# Side-chain swaps in a minibinder against dTDP-glucose 4,6-dehydratase

The starting design is a 69-residue minibinder that rests mainly through two helices on a bacterial dTDP-glucose 4,6-dehydratase. All structures and binding effects here are model predictions, and experiments might show otherwise.

Target sequence: MRAWHHTYGLPVLTTNCSNNYGPYHFPEKLIPLVILNALAGKPLPIYGDGQQVRDWLYVKDHCSAIRRVLEAGRLGQTYNVGGWNEKPNLEVVHTICAILDELQPHADGESYTGQISFVQDRPGHDRRYAIDARKLERELGWKPAETFETGIRKTVQWYLDNQTWVDNVTSGTYRNWVAQQYGAAA

Starting binder sequence: MIKTFKFKTKEDALDFYIILLFPEKERSEYFGEEIQMFELLSFKGKTVILDVKEEAKLLIEGVYQYVQQ

Modelled complex:
Amino acid sequence: MRAWHHTYGLPVLTTNCSNNYGPYHFPEKLIPLVILNALAGKPLPIYGDGQQVRDWLYVKDHCSAIRRVLEAGRLGQTYNVGGWNEKPNLEVVHTICAILDELQPHADGESYTGQISFVQDRPGHDRRYAIDARKLERELGWKPAETFETGIRKTVQWYLDNQTWVDNVTSGTYRNWVAQQYGAAA
Amino acid sequence: MIKTFKFKTKEDALDFYIILLFPEKERSEYFGEEIQMFELLSFKGKTVILDVKEEAKLLIEGVYQYVQQ
Repeated sequence: MRAWHHTYGLPVLTTNCSNNYGPYHFPEKLIPLVILNALAGKPLPIYGDGQQVRDWLYVKDHCSAIRRVLEAGRLGQTYNVGGWNEKPNLEVVHTICAILDELQPHADGESYTGQISFVQDRPGHDRRYAIDARKLERELGWKPAETFETGIRKTVQWYLDNQTWVDNVTSGTYRNWVAQQYGAAA
Repeated sequence: MIKTFKFKTKEDALDFYIILLFPEKERSEYFGEEIQMFELLSFKGKTVILDVKEEAKLLIEGVYQYVQQ
């Protein structure tokens, strides 16, 4: 866990957060991967039976939580940030498909759920991963503003509206940059 | 390259920095190791000055637009 330190000498506070989702997330994560594969006609992979549970924290809620910790948090303390959105992965995928069925239906009228593909589970894939985030609410009164339903709809719509960014990220330019280290002169 | 980002509110400036700073674990999974995409030069009020790597420009400018919506 990385302690946050700021040029203005902000106190050392430590935060751990749940799985972030929302605009500008790379496609290696479940939510962006499912959205982009659905739109491309590709399989929506579900590892195992899809009952692995993760907590999902909308990006704007993450920002508001950090602002609250900086405003009122106690020095030297650790604050876990949760989205209060524990969902089985299969439920997440079905929710995304239902939204896409509404917002950009398949030409043939079939649901995006038809692209779901169950694949062998990865070694070490935890069945449930969730952060206990009660301290932040209890001590600082912070609660997420988005439900999963509201936040995920905003996210799907964002990816539909921002294809230029998506194309750039998926081109491989960023992947090659990591592999070769930054050596190209600007 | 040194870029100055000005915001309407202090909250937008902070959100911009938070979004860029905290998803490094997710980017690390994509890139294999933590890659420094920018260096913070100054954060005063509603103004953030970064030294930005060219490859990160589109991402950082995208986040800049996003927090102001």

On the binder's first helix, Leu14, Ile18, Ile19 and Phe22 cover a target patch that includes Val59, Cys63, Ile66 and Leu70, while Asp15 forms a salt bridge with target Arg67. Further along, this helix meets the target loop around His25. The second helix lies against target Tyr24, Trp165 and Trp177. Each trial alters the template, meaning the best design so far.

## Tyrosine 17 to serine, arginine 27 to tyrosine

These swaps leave predicted binding about the same, and the template stays. Binder position 17 largely lets go of target Trp4, and position 27 leaves target Phe26. The binder shifts and finds other contacts, which may compensate.

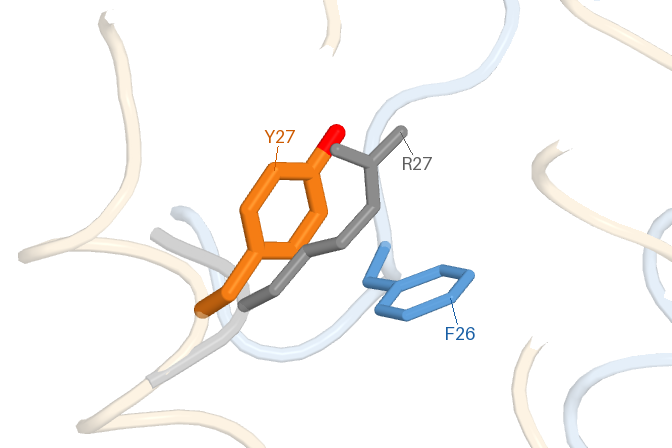
Arginine 27 to tyrosine near target Phe26, with the old side chain gray, the new one orange and target residues blue, as in all close-ups. Here and below, any dashes link polar atoms that lie close in one sampled model; a bond that most other predictions lack is treated as absent in the text.

## Glutamate 55 to methionine, glycine 62 to tryptophan

This pair is predicted to diminish binding greatly and is dropped. Binder Glu55 lay against target Trp177, and the Gly62 backbone hydrogen-bonded to target Tyr24. The variant has no reliable pose; a bulky ring replacing glycine could crowd the interface, but neither swap is isolated.

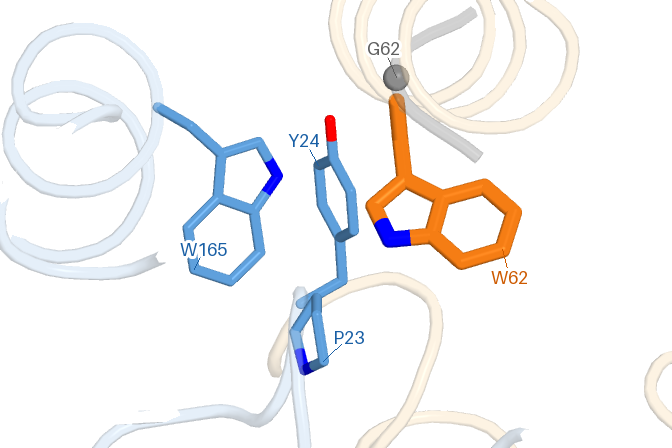
Glycine 62 to tryptophan, laid onto the earlier pose, with target Pro23, Tyr24 and Trp165.

## Phenylalanine 22 to leucine

Leucine is predicted to be tolerated, without gain, so the template stands. It keeps phenylalanine's contact with target His62 and trades target Trp4 and Ile66 for Asn20. An aromatic ring seems dispensable here.

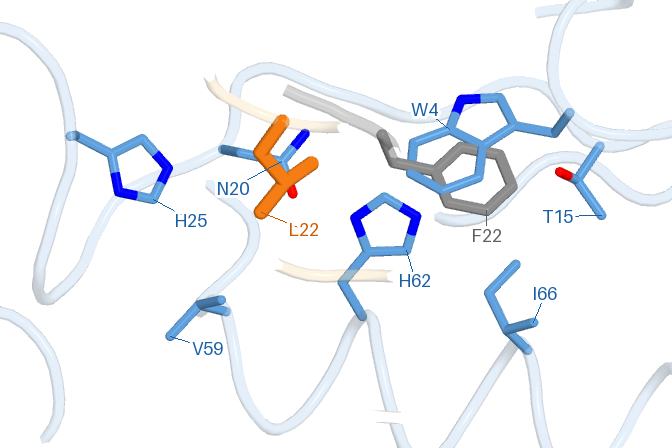
Phenylalanine 22 to leucine among target Trp4, Asn20, His62 and Ile66.

## Aspartate 15 to glutamine, leucine 40 to lysine

Predicted binding is far weaker with these swaps, which are discarded. No dependable pose emerges. Binder Leu40 only grazed the target, whereas Asp15 paired with target Arg67, so the lost negative charge is the likelier, though unproven, cause.

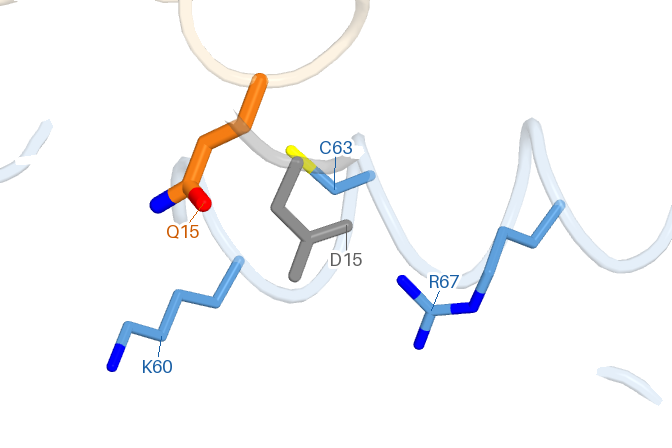
Aspartate 15 to glutamine beside target Lys60, Cys63 and Arg67.

## Aspartate 15 to tyrosine

Tyrosine comes out behind in the prediction and is not kept. Its placement is uncertain, but a large neutral ring cannot reproduce the salt bridge to target Arg67.

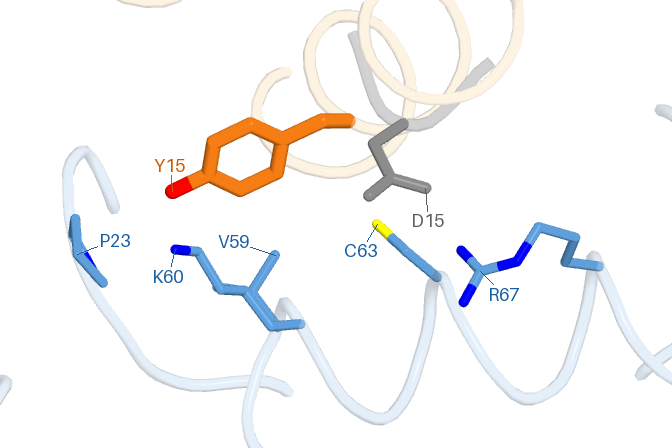
Aspartate 15 to tyrosine near target Val59, Cys63 and Arg67.

## Glutamate 29 to glycine, glutamate 55 to aspartate

Together these are predicted to make little difference, and the template is unchanged. In a shifted pose, binder position 29 loses its salt bridge to target Lys29, and position 55 leaves target Tyr174, Trp177 and Tyr182. Those contacts appear expendable.

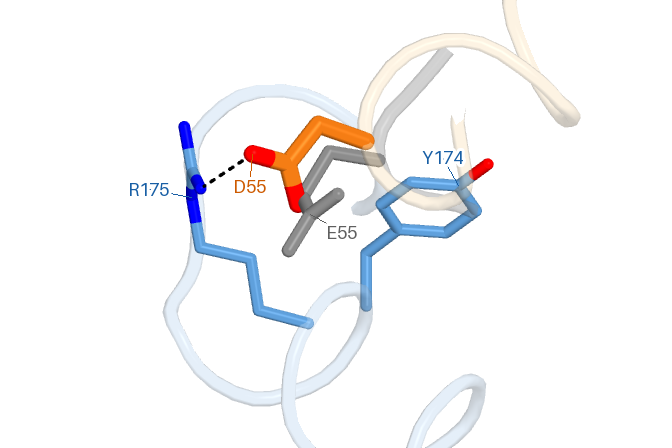
Glutamate 55 to aspartate near target Tyr174 and Arg175, with the old binder laid onto the new pose.

## Leucine 20 to histidine, glutamate 26 to methionine

The combination is predicted to be severely damaging and is set aside. Binder Glu26 hydrogen-bonded to target His25, which methionine is poorly suited to do. Leu20 had no lasting target contact but may support the binder's fold. Without a trustworthy pose, the cause remains open.

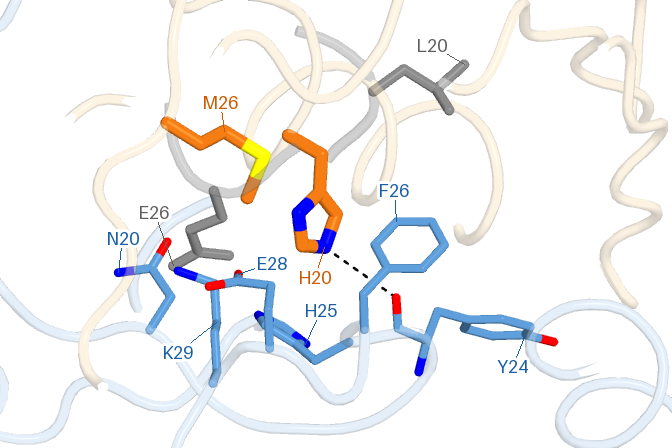
Leucine 20 to histidine and glutamate 26 to methionine, with target His25, Phe26 and Lys29.

## Phenylalanine 22 to serine, phenylalanine 31 to leucine

This variant comes out level in the prediction, leaving the template in place. Binder Ser22 gives up the ring's packing but hydrogen-bonds to target Asn20, and position 31 moves from target Tyr174 and Val178 to Tyr182. The pose shifts, and binder Arg27 gains a salt bridge with target Glu28. New polar contacts may offset the lost packing.

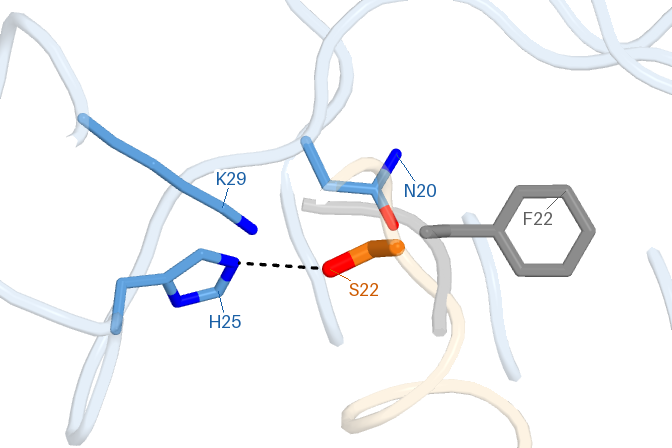
Phenylalanine 22 to serine near target Asn20 and His25, with the old binder laid onto the new pose.

## Aspartate 15 to glutamine, lysine 53 to tyrosine

These swaps come out far behind in the prediction and are abandoned. Binder Lys53 rested on target Trp177 and Tyr182, and the variant cannot be placed reliably. Both pairs containing Gln15 fare badly, casting suspicion on that shared swap.

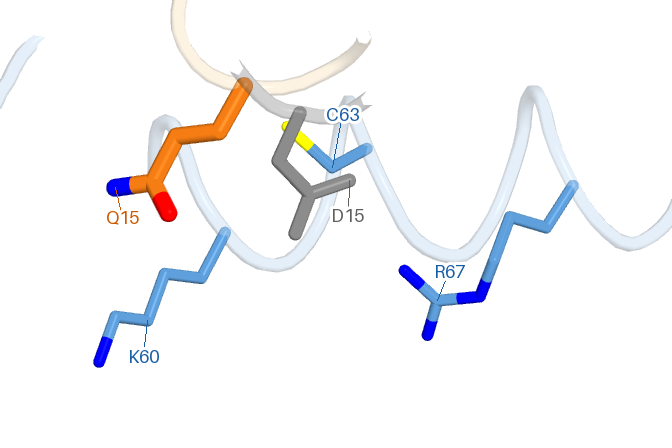
Aspartate 15 to glutamine with target Lys60, Cys63 and Arg67.

## Aspartate 15 to leucine

Leucine is predicted to diminish binding, so aspartate stays. It is close to aspartate in shape but uncharged, and again the pose is uncertain. Every replacement tried fits the inference that target Arg67 needs an acidic partner.

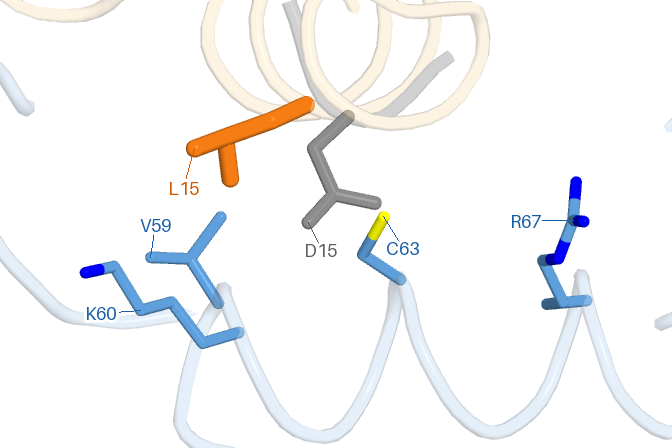
Aspartate 15 to leucine near target Val59, Cys63 and Arg67.

## Phenylalanine 22 to tyrosine, lysine 25 to arginine

This pair is predicted to boost binding greatly and becomes the template. Binder Tyr22 turns from target Trp4, His62 and Ile66 toward Cys17 and Asn20, hydrogen-bonding to the latter's backbone. Where binder Lys25 made no regular contact, arginine hydrogen-bonds to target His25 and the target Pro23 backbone. A loop's exposed backbone suits such donors, though the credit cannot be divided.

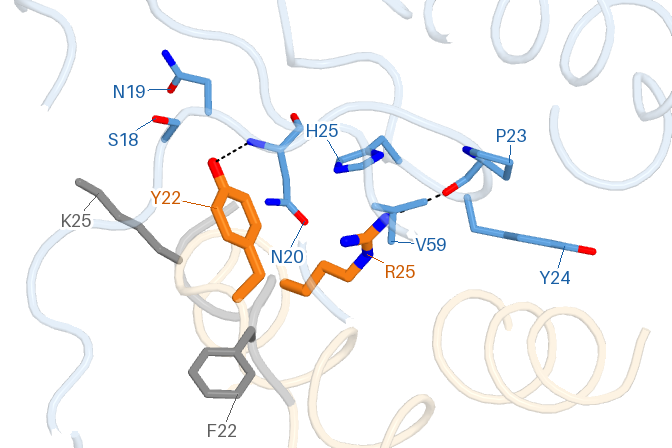
Phenylalanine 22 to tyrosine and lysine 25 to arginine, with target Asn20, Pro23 and His25.

## Glutamate 24 to arginine

With this charge reversal, predicted binding is weaker, and glutamate is retained. In the new template, binder Glu24 forms a salt bridge with target Lys29. Arginine instead bonds to the target Tyr24 backbone in a shifted pose, apparently a poor exchange.

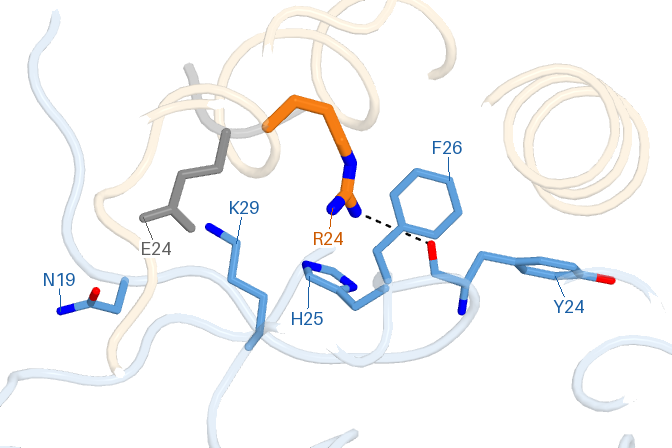
Glutamate 24 to arginine near target Tyr24 and Lys29.

## Isoleucine 19 to valine, serine 28 to phenylalanine

The two swaps are predicted to be damaging and are not adopted. The shorter binder Val19 still touches target Val59 but no longer reaches Cys63, while Phe28 forfeits serine's hydrogen bond to target Glu28. Either loss could matter.

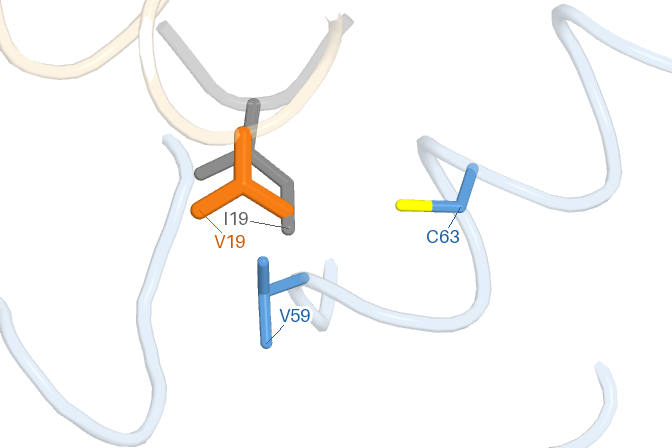
Isoleucine 19 to valine beside target Val59 and Cys63.

## Proline 23 to arginine

Predicted binding is stronger with arginine, which enters the template. The binder's proline had no stable target contact. Arginine, in a shifted pose, hydrogen-bonds to target His25 and to the backbone of target Pro23 and Tyr24. Removing proline may also relieve strain in the helix.

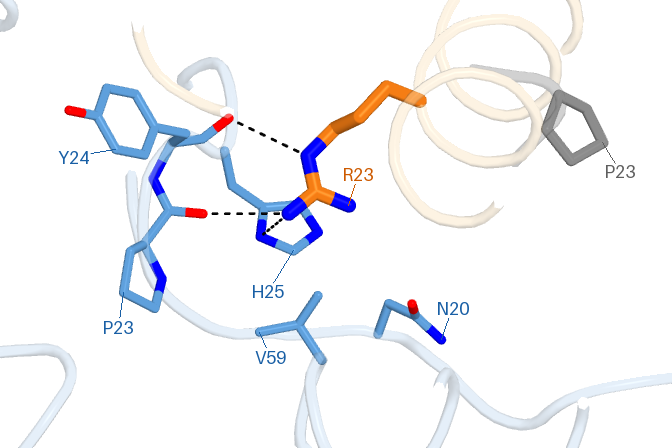
Proline 23 to arginine near target Pro23, Tyr24 and His25, with the old binder laid onto the new pose.

## Arginine 23 to leucine, leucine 59 to threonine

This pair is predicted to be advantageous and is carried forward. Binder Leu23 replaces arginine's hydrogen bonds with packing against target Tyr24, His25 and Phe26. Binder Thr59 keeps leucine's contact with target Phe26, adds Tyr24 and hydrogen-bonds to Trp165. Either swap may be responsible, but position 23 evidently need not be polar.

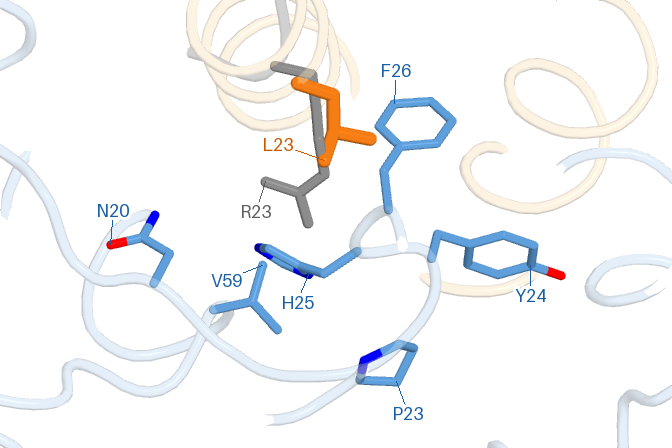
Arginine 23 to leucine against target Tyr24, His25 and Phe26.

## Glycine 62 to methionine

Methionine comes out behind in the prediction, so glycine remains. The binder's glycine only brushed target Tyr24, whereas methionine reaches target Trp158, Asn162 and Trp165. Meanwhile binder Tyr22 loses target His25. As perhaps with tryptophan, added bulk may disturb the fit.

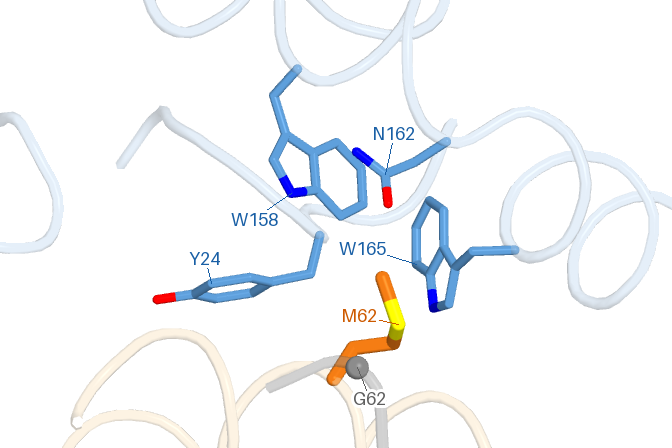
Glycine 62 to methionine among target Tyr24, Trp158, Asn162 and Trp165.

## Leucine 14 to asparagine, phenylalanine 31 to tyrosine

These swaps are predicted to be tolerated, with no advantage, and the template holds. Binder position 14 releases target Arg67 and Leu70. Position 31 trades target Trp177 for Val178 and gains a hydrogen bond to target Glu28. The effects may cancel, or each may be small.

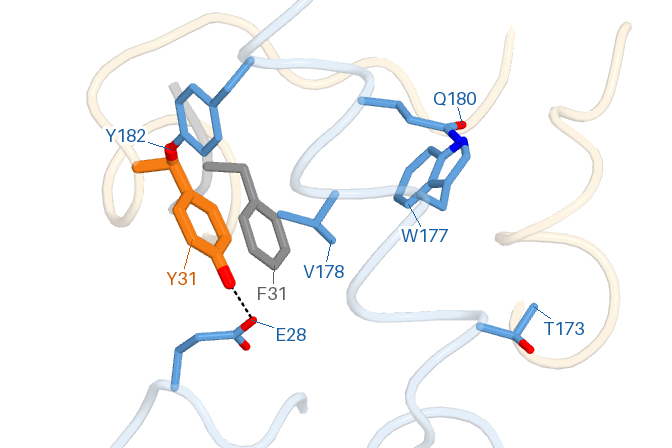
Phenylalanine 31 to tyrosine near target Glu28, Trp177 and Val178.

## Leucine 23 to serine, glutamate 26 to proline

Predicted binding is weaker for this pair, which is dropped. Binder Ser23 exchanges broad aromatic packing for a bond to the target Tyr24 backbone. Pro26 touches target Phe26 but gives up the salt bridge to target Lys29, and may distort the helix. The pose shifts, and binder Tyr22 loses its bond to target Asn20.

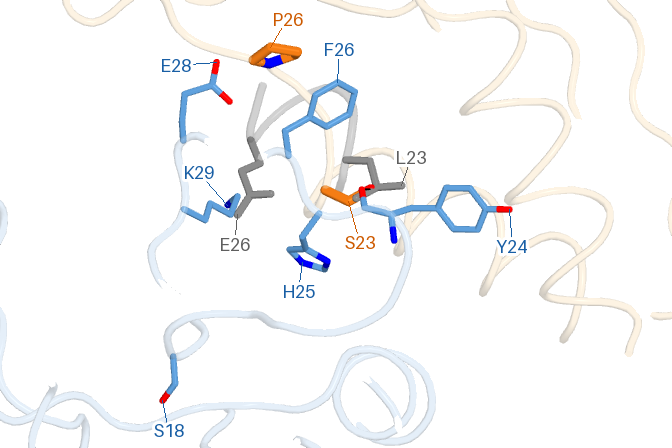
Leucine 23 to serine and glutamate 26 to proline, with target Tyr24, His25, Phe26 and Lys29.

## The final design

The best design carries Tyr22, Leu23, Arg25 and Thr59. Its predicted binding is far stronger than the starting design's, and its interface is modelled with confidence.

Final binder sequence: MIKTFKFKTKEDALDFYIILLYLERERSEYFGEEIQMFELLSFKGKTVILDVKEEAKLTIEGVYQYVQQ

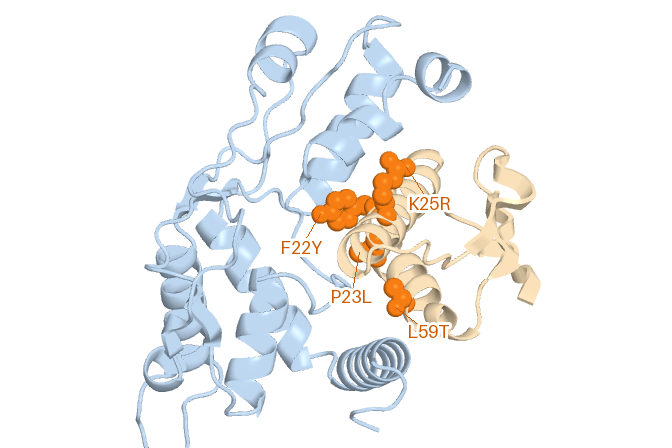
The final complex, with the target pale blue, the binder pale orange and side chains that differ from the start as orange spheres.

## What the target wants

The predictions favor aspartate at binder position 15, facing target Arg67, beside hydrophobic residues at 18 and 19 that cover target Val59, Cys63 and Ile66. Binder Tyr66 also rests on this region and the neighboring loop, though it is never varied.

The predicted gains center on the target loop from Asn20 to Phe26. Favored binder residues are tyrosine at 22 to bond to its backbone, leucine at 23 to cover its rings, and threonine at 59 to touch it while bonding to target Trp165. Arg25 accompanies the largest gain but has no steady contact in the final model. These choices all arrive in pairs, so their individual worth is uncertain.

Near target Lys29, the predictions favor keeping binder Glu24 and, less certainly, Glu26. They disfavor neutral residues at 15, proline at 23, arginine at 24 and bulky side chains at 62, where even added contacts come with weaker predicted binding.